The starting design was a nanobody that met its target, a DUF86 domain-containing protein from the Rhizobium/Agrobacterium group, mainly through CDR3.

Target sequence: MSFDRGRLLDHIEQMEEAAENAIAFVSNSEKIDVIRDIKTQMAVSMALVILGESVAKVLRLNPHIGDDHPEIPWMKIKAMRNLVAHDYFELEFEVVWKTVREDLPQLLAQLRALRHIHAQGE

Starting nanobody: EVQLVESGGGLVQPGGSLTLSCAASGFTFSINTMAWYRQAPGKKRELVAGILSDGRTRYMDSVKGRFTISRDNAKNSVYLQMNSLRAEDTAVYYCAAIVTSRFATRYWGQGTLVTVSS

With each chain numbered sequentially, nanobody Phe103 lay against a largely hydrophobic target patch including Pro73, Ile77, Met80, Leu104 and Leu107. Beside it, Arg102 hydrogen-bonded to the target's Gln110 and Glu71 backbone, while nanobody Thr100 rested on target Lys98 and Arg106 formed a salt bridge with target Asp87. All structures and outcomes here were computed, so they are plausible estimates rather than measurements. Each variant was made from the best nanobody so far, called the template.

Mutating Phe103 to Tyr lowered predicted affinity. The model could no longer place the nanobody reliably. Tyrosine adds only a hydroxyl, but that group probably lacked room or a hydrogen-bond partner among the target's nonpolar side chains.

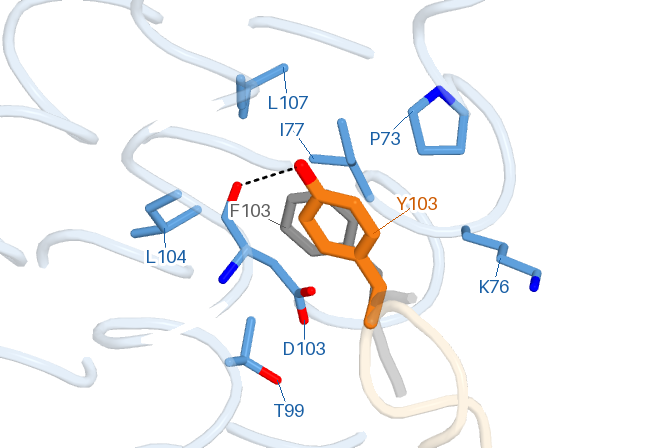
Phe103 to Tyr, with the old side chain gray, the new one orange and target residues, including Ile77, Leu104 and Leu107, blue. Here and below, any dashes link polar atoms that lie close in one sampled model; only those that persist from model to model count as bonds in the text.

With Arg58 to Leu in CDR2, predicted affinity fell sharply. The arginine had only grazed target Glu90, yet the variant had no dependable pose. Lost attraction to that acidic loop may have contributed, though so slight a contact hardly explained the size of the fall.

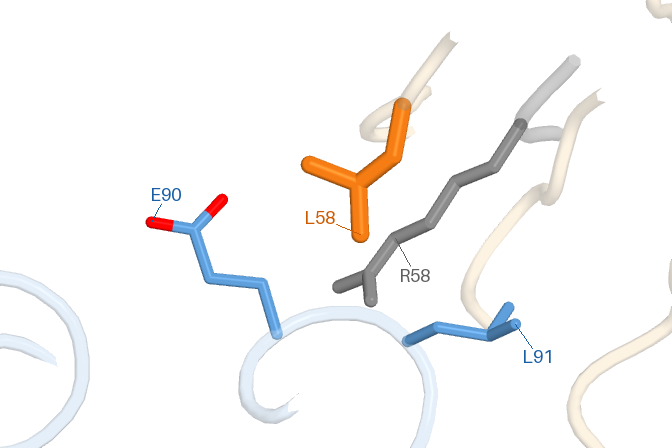
Arg58 to Leu beside target Glu90 and Leu91.

A variant combining Arg56 to His, Arg102 to Val and Ala104 to Asp was far less likely to bind, by the model. Its placement was uncertain. Arg56 had made no lasting contact, but valine could not reproduce the side-chain hydrogen bonds of Arg102, and aspartate put a charge where alanine had brushed target Met80, Leu83 and Val95. Either change could have been costly.

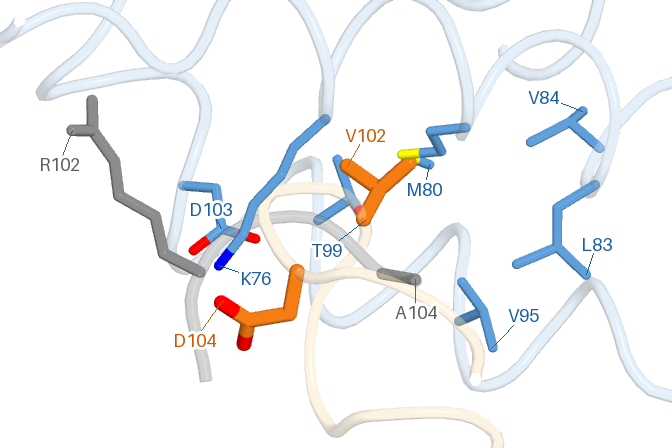
Arg102 to Val and Ala104 to Asp, laid onto the template's pose near target Met80, Leu83, Val95 and Asp103.

Arg56 to Ser alone left predicted affinity about the same. Neither residue touched the target consistently. Contacts appeared elsewhere, including a salt bridge from Arg58 to target Glu90, but brought no clear benefit, and the template was kept.

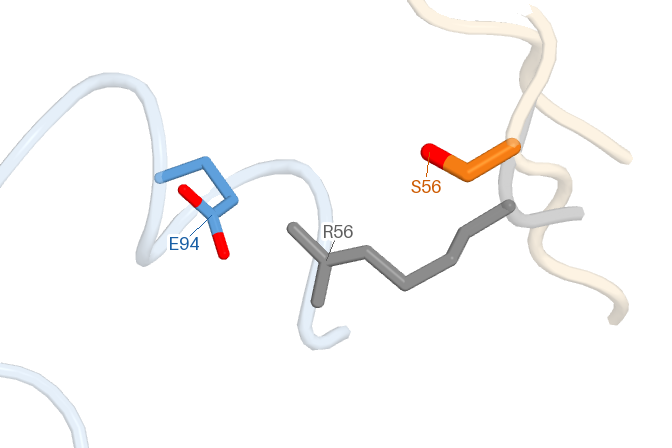
Arg56 to Ser, shown with target Glu94.

Changing Ile98 to Glu in CDR3 caused a steep fall in predicted affinity. The isoleucine had lightly touched target Leu83, and the variant found no convincing pose. A carboxylate was probably ill suited to a site beside a leucine and close to the target's acidic loop.

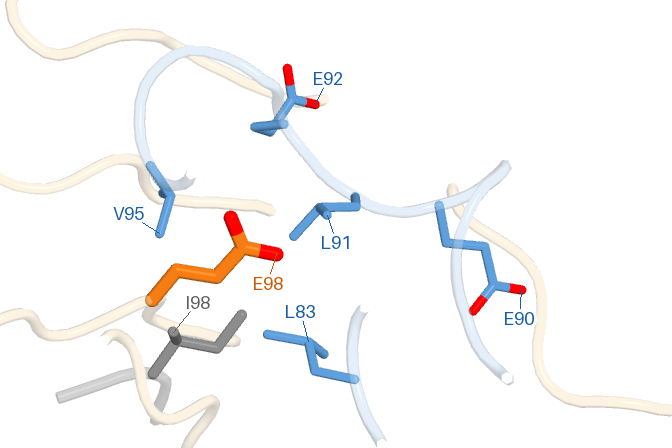
Ile98 to Glu near target Leu83, Glu90, Leu91 and Glu92.

Ala104 to Pro raised predicted affinity greatly, and this variant became the template. Where alanine had scarcely reached target Met80, Leu83 and Val95, proline sat against them. Its compact ring plausibly filled a hydrophobic gap while restraining the CDR3 backbone. Farther away, Thr33 gained a backbone hydrogen bond to target Glu92, and Leu52 settled on target Phe89.

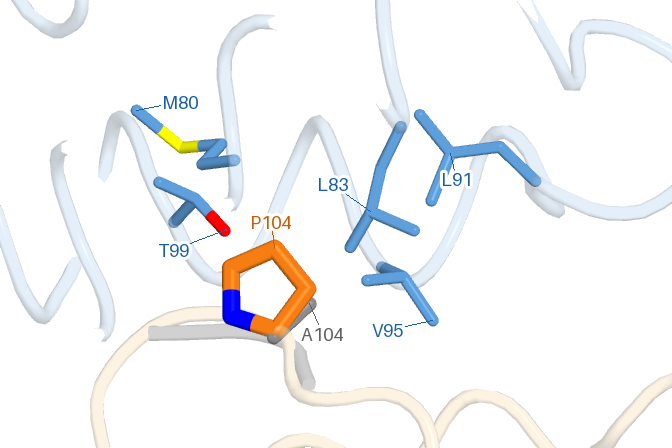
Ala104 to Pro among target Met80, Leu83 and Val95.

Predicted affinity dropped steeply with Pro104 to Tyr. Tyrosine reached the same target residues, but the nanobody shifted and Thr33 lost its hydrogen bonds to target Glu92. The larger ring apparently fitted only at the expense of contacts elsewhere.

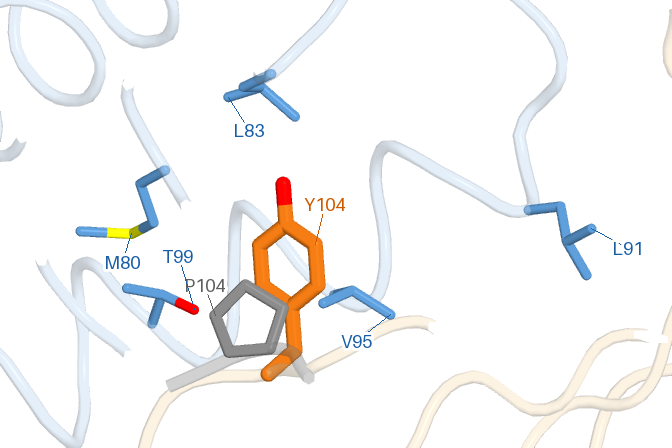
Pro104 to Tyr with target Met80, Leu83 and Val95.

Arg58 to Leu, now made alongside Pro104, left the nanobody less likely to bind, by the model. In this template the arginine lay against target Phe89, whereas leucine merely skimmed target Glu90 and Leu91. Hydrogen bonds from nanobody Tyr37 and the Thr33 backbone to the same loop also disappeared, suggesting that Arg58 helped seat this side of the interface.

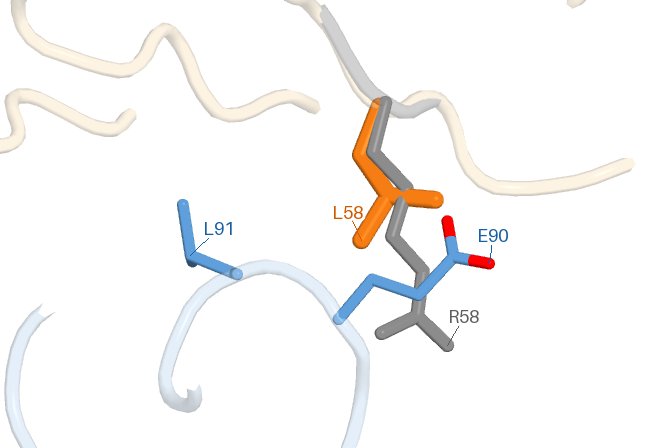
Arg58 to Leu near target Glu90 and Leu91, with the template laid onto the variant's pose.

Mutation of Arg102 to Gly reduced predicted affinity. Arginine had stretched across target Pro73, Asp103 and Gln106 to bond with the Glu71 backbone and Gln110. Glycine, having no side chain, made only glancing contact with target Thr99 and Asp103. New hydrogen bonds from nanobody Thr100 and Ser101 evidently did not compensate.

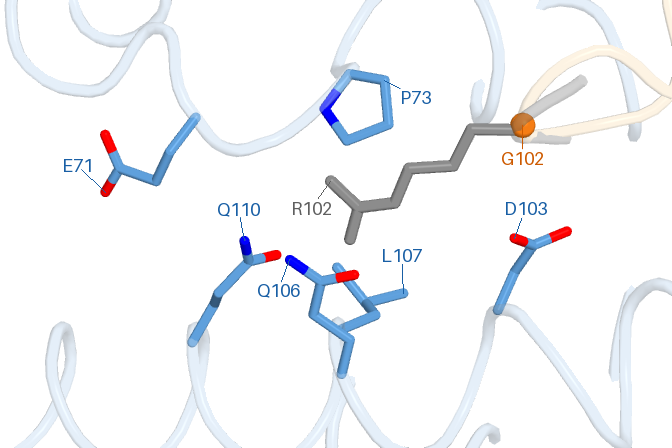
Arg102 to Gly beside target Glu71, Pro73, Asp103 and Gln110.

Together, Gly50 to Ile, Ser53 to Arg and Arg102 to Val made binding less likely, by the model. Ile50 met target Glu90, and position 53 traded hydrogen bonds with target Glu92 for a salt bridge with Glu94. Val102 fell short of target Glu71 and Gln110, as glycine had, although the blame could not be assigned to a single mutation.

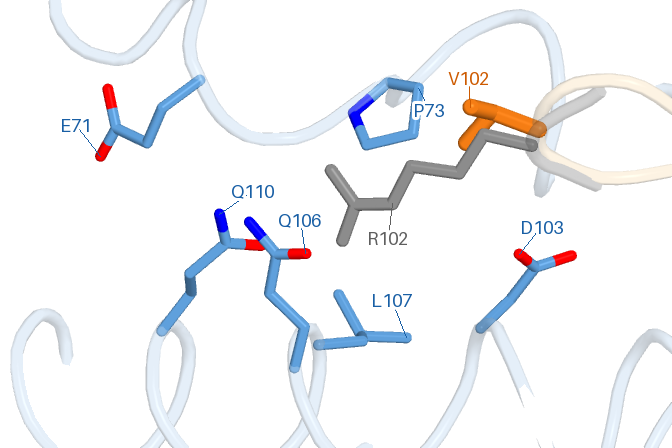
Arg102 to Val with target Glu71, Pro73, Asp103 and Gln110.

For Arg102 to His, predicted affinity fell. Histidine kept contact with target Pro73 and hydrogen-bonded to Asp103, but lost the bonds to target Glu71 and Gln110. Polarity alone seemed insufficient here without arginine's length or charge.

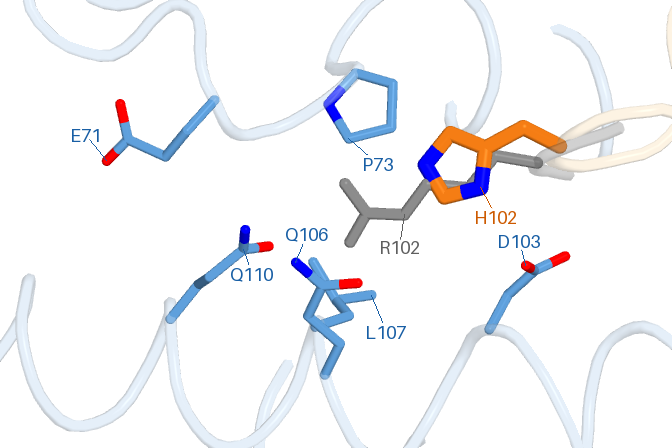
Arg102 to His near target Glu71, Pro73, Asp103 and Gln110.

Ser53 to Asn in CDR2 lowered predicted affinity. Asparagine preserved the hydrogen bonds to target Glu92, so its own contacts did not explain the result. However, Thr33 lost its backbone bond to that glutamate and Leu52 left target Phe89, perhaps because the larger residue altered the spacing between the loops.

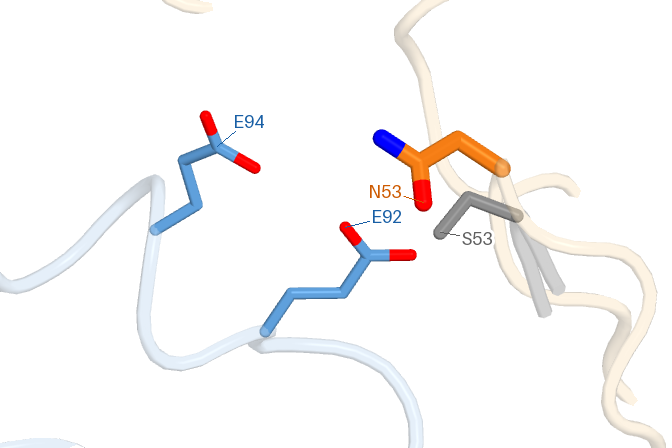
Ser53 to Asn beside target Glu92 and Glu94.

The combination of Ser53 to Arg, Arg58 to Lys and Pro104 to Ile was much less likely to bind, by the model. Arg53 again exchanged target Glu92 for Glu94, Lys58 failed to hold target Phe89, and Ile104 gave up target Met80 while reaching Val96 and Thr99. Nanobody Thr33 also lost its bonds to target Glu92. The separate costs could not be distinguished.

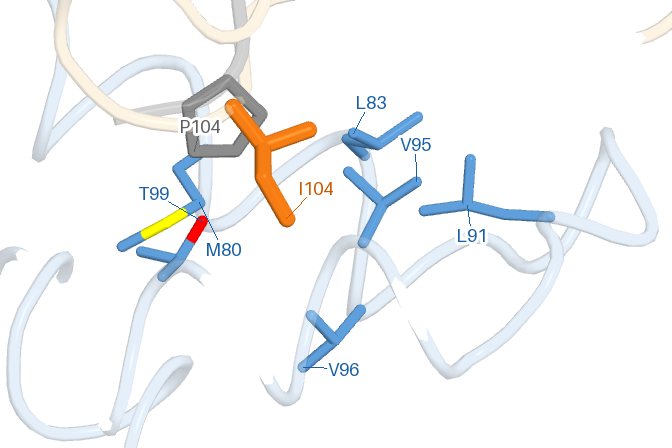
Pro104 to Ile among target Met80, Leu83, Val95, Val96 and Thr99.

With Leu52 to Thr in CDR2, predicted affinity rose, and the mutation joined Pro104 in the template. Both side chains lay against target Phe89, but the smaller threonine may have let CDR1 approach more closely. Ile31 now touched target Glu94, while Thr33 met target Phe89 and hydrogen-bonded to its backbone. These gains apparently outweighed some lost CDR3 contacts.

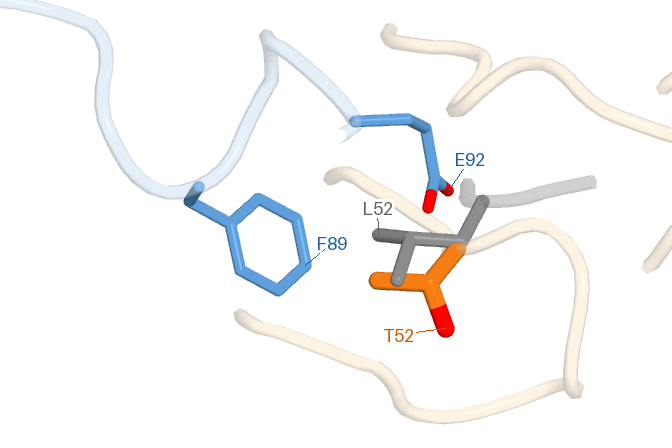
Leu52 to Thr with target Phe89 and Glu92.

A variant carrying Thr100 to Arg, Ser101 to Asp and Thr105 to Ser was more likely to bind, by the model, and became the template. Position 100 exchanged a hydrogen bond to target Thr99 for salt bridges with target Glu102 and Asp103. Asp101 formed a salt bridge and a backbone hydrogen bond with target Lys76, which serine had only brushed. Position 105 remained marginal, and Phe103 lost contact with target Asp103. Charge pairing was a plausible source of the gain, but none of these mutations was tested alone.

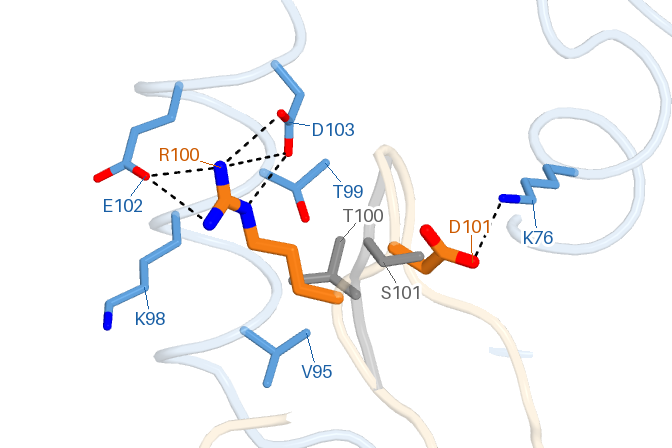
Thr100 to Arg and Ser101 to Asp near target Lys76, Glu102 and Asp103.

Pro104 to Ser brought a large fall in predicted affinity. Serine hydrogen-bonded to target Thr99 but gave up proline's contacts with target Met80, Leu91 and Val95. Its neighbors also slipped, Arg102 from target Gln110 and Phe103 from target Leu107, consistent with proline both filling the site and shaping the loop.

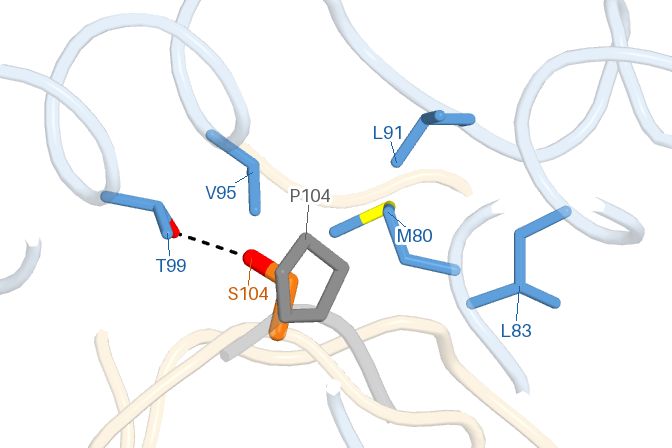
Pro104 to Ser among target Met80, Leu91, Val95 and Thr99.

When Ile51 to Trp, Thr52 to Ile and Ser53 to Ile were combined, predicted affinity fell sharply. Trp51 made no sustained contact, Ile52 moved from target Phe89 to Glu92, and Ile53 lost serine's hydrogen bonds to that glutamate. The CDR1 contacts gained with Thr52 vanished too. Collectively, these residues were probably too bulky and nonpolar for the target's acidic loop.

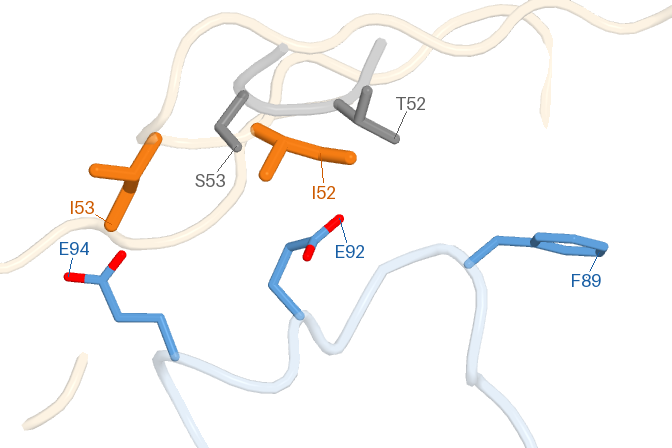
Thr52 to Ile and Ser53 to Ile beside target Phe89, Glu92 and Glu94.

Ile31 to Tyr, Arg100 to Lys and Arg102 to His together made binding far less likely, by the model. The nanobody shifted, Tyr31 lost touch with target Glu94, and His102 bonded to target Thr99 and Asp103 instead of Glu71 and Gln110. Lys100, though still positive, rested on target Val95 without arginine's salt bridges. Any of the mutations could have driven the shift.

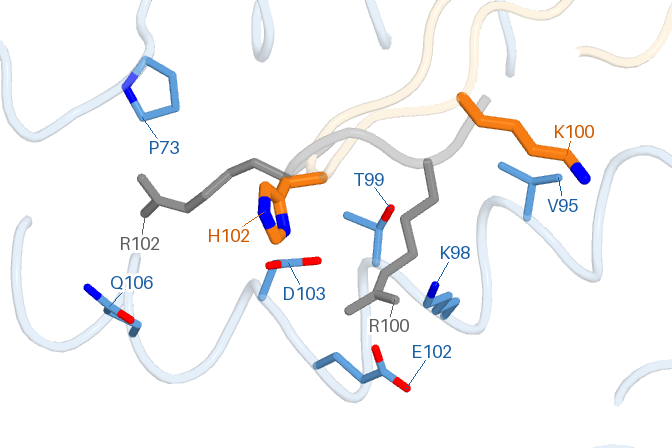
Arg100 to Lys and Arg102 to His with target Val95, Thr99, Glu102 and Asp103.

Predicted affinity dropped greatly for Thr33 to Ile, Arg56 to Tyr and Ile98 to Ala in combination. No reliable pose emerged. Isoleucine lacked the hydroxyl with which Thr33 had bonded to target Glu92 and the Phe89 backbone, and alanine was probably too short to replace Ile98 against target Leu83, Glu90 and Leu91. Arg56 had only grazed target Phe89, though a cost from its replacement could not be excluded.

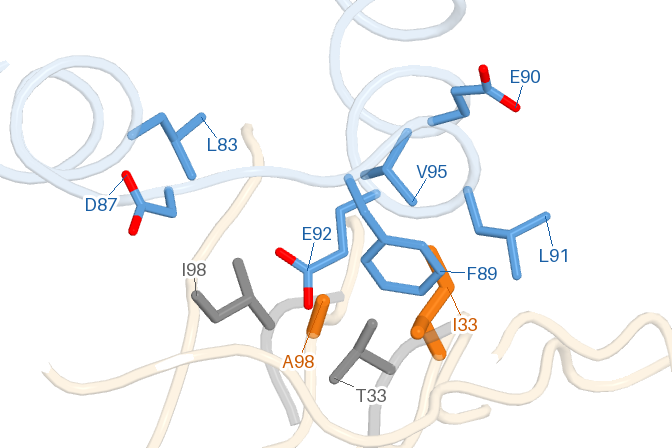
Thr33 to Ile and Ile98 to Ala near target Leu83, Phe89, Glu90, Leu91 and Glu92.

The best design overall carried Leu52 to Thr, Thr100 to Arg, Ser101 to Asp, Ala104 to Pro and Thr105 to Ser. Its interface was modelled with confidence, and its predicted affinity was far above that of the start.

Final nanobody: EVQLVESGGGLVQPGGSLTLSCAASGFTFSINTMAWYRQAPGKKRELVAGITSDGRTRYMDSVKGRFTISRDNAKNSVYLQMNSLRAEDTAVYYCAAIVRDRFPSRYWGQGTLVTVSS

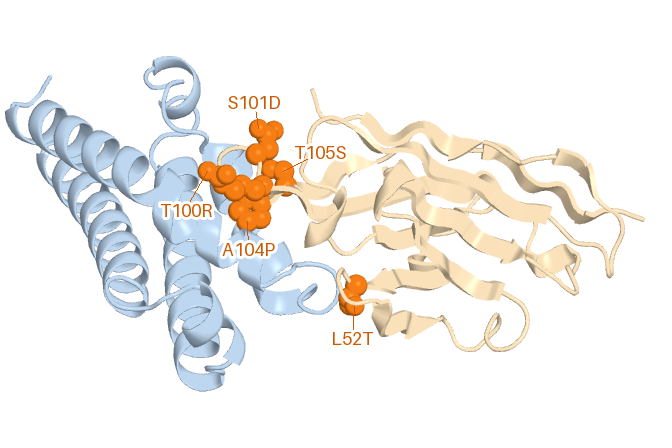
The final complex, with the target pale blue, the nanobody pale orange and side chains that differ from the start as orange spheres.

Against this target, the predictions favored a closely fitted hydrophobic center on the helices: phenylalanine at nanobody position 103, proline at 104 and isoleucine at 98. Around it they favored a long arginine at 102, reaching target Glu71 and Gln110, and complementary charges, with Arg100 facing target Glu102 and Asp103, Asp101 facing target Lys76, and Arg106 facing target Asp87 and Glu90. The target loop from Phe89 to Glu92 was best met by small hydroxyl-bearing residues at nanobody positions 33, 52 and 53, supported by Tyr37 and Arg58. The predictions argued against adding polarity or bulk to the hydrophobic center, shortening Arg102, replacing Arg58 with leucine, or enlarging the small residues that faced the acidic loop.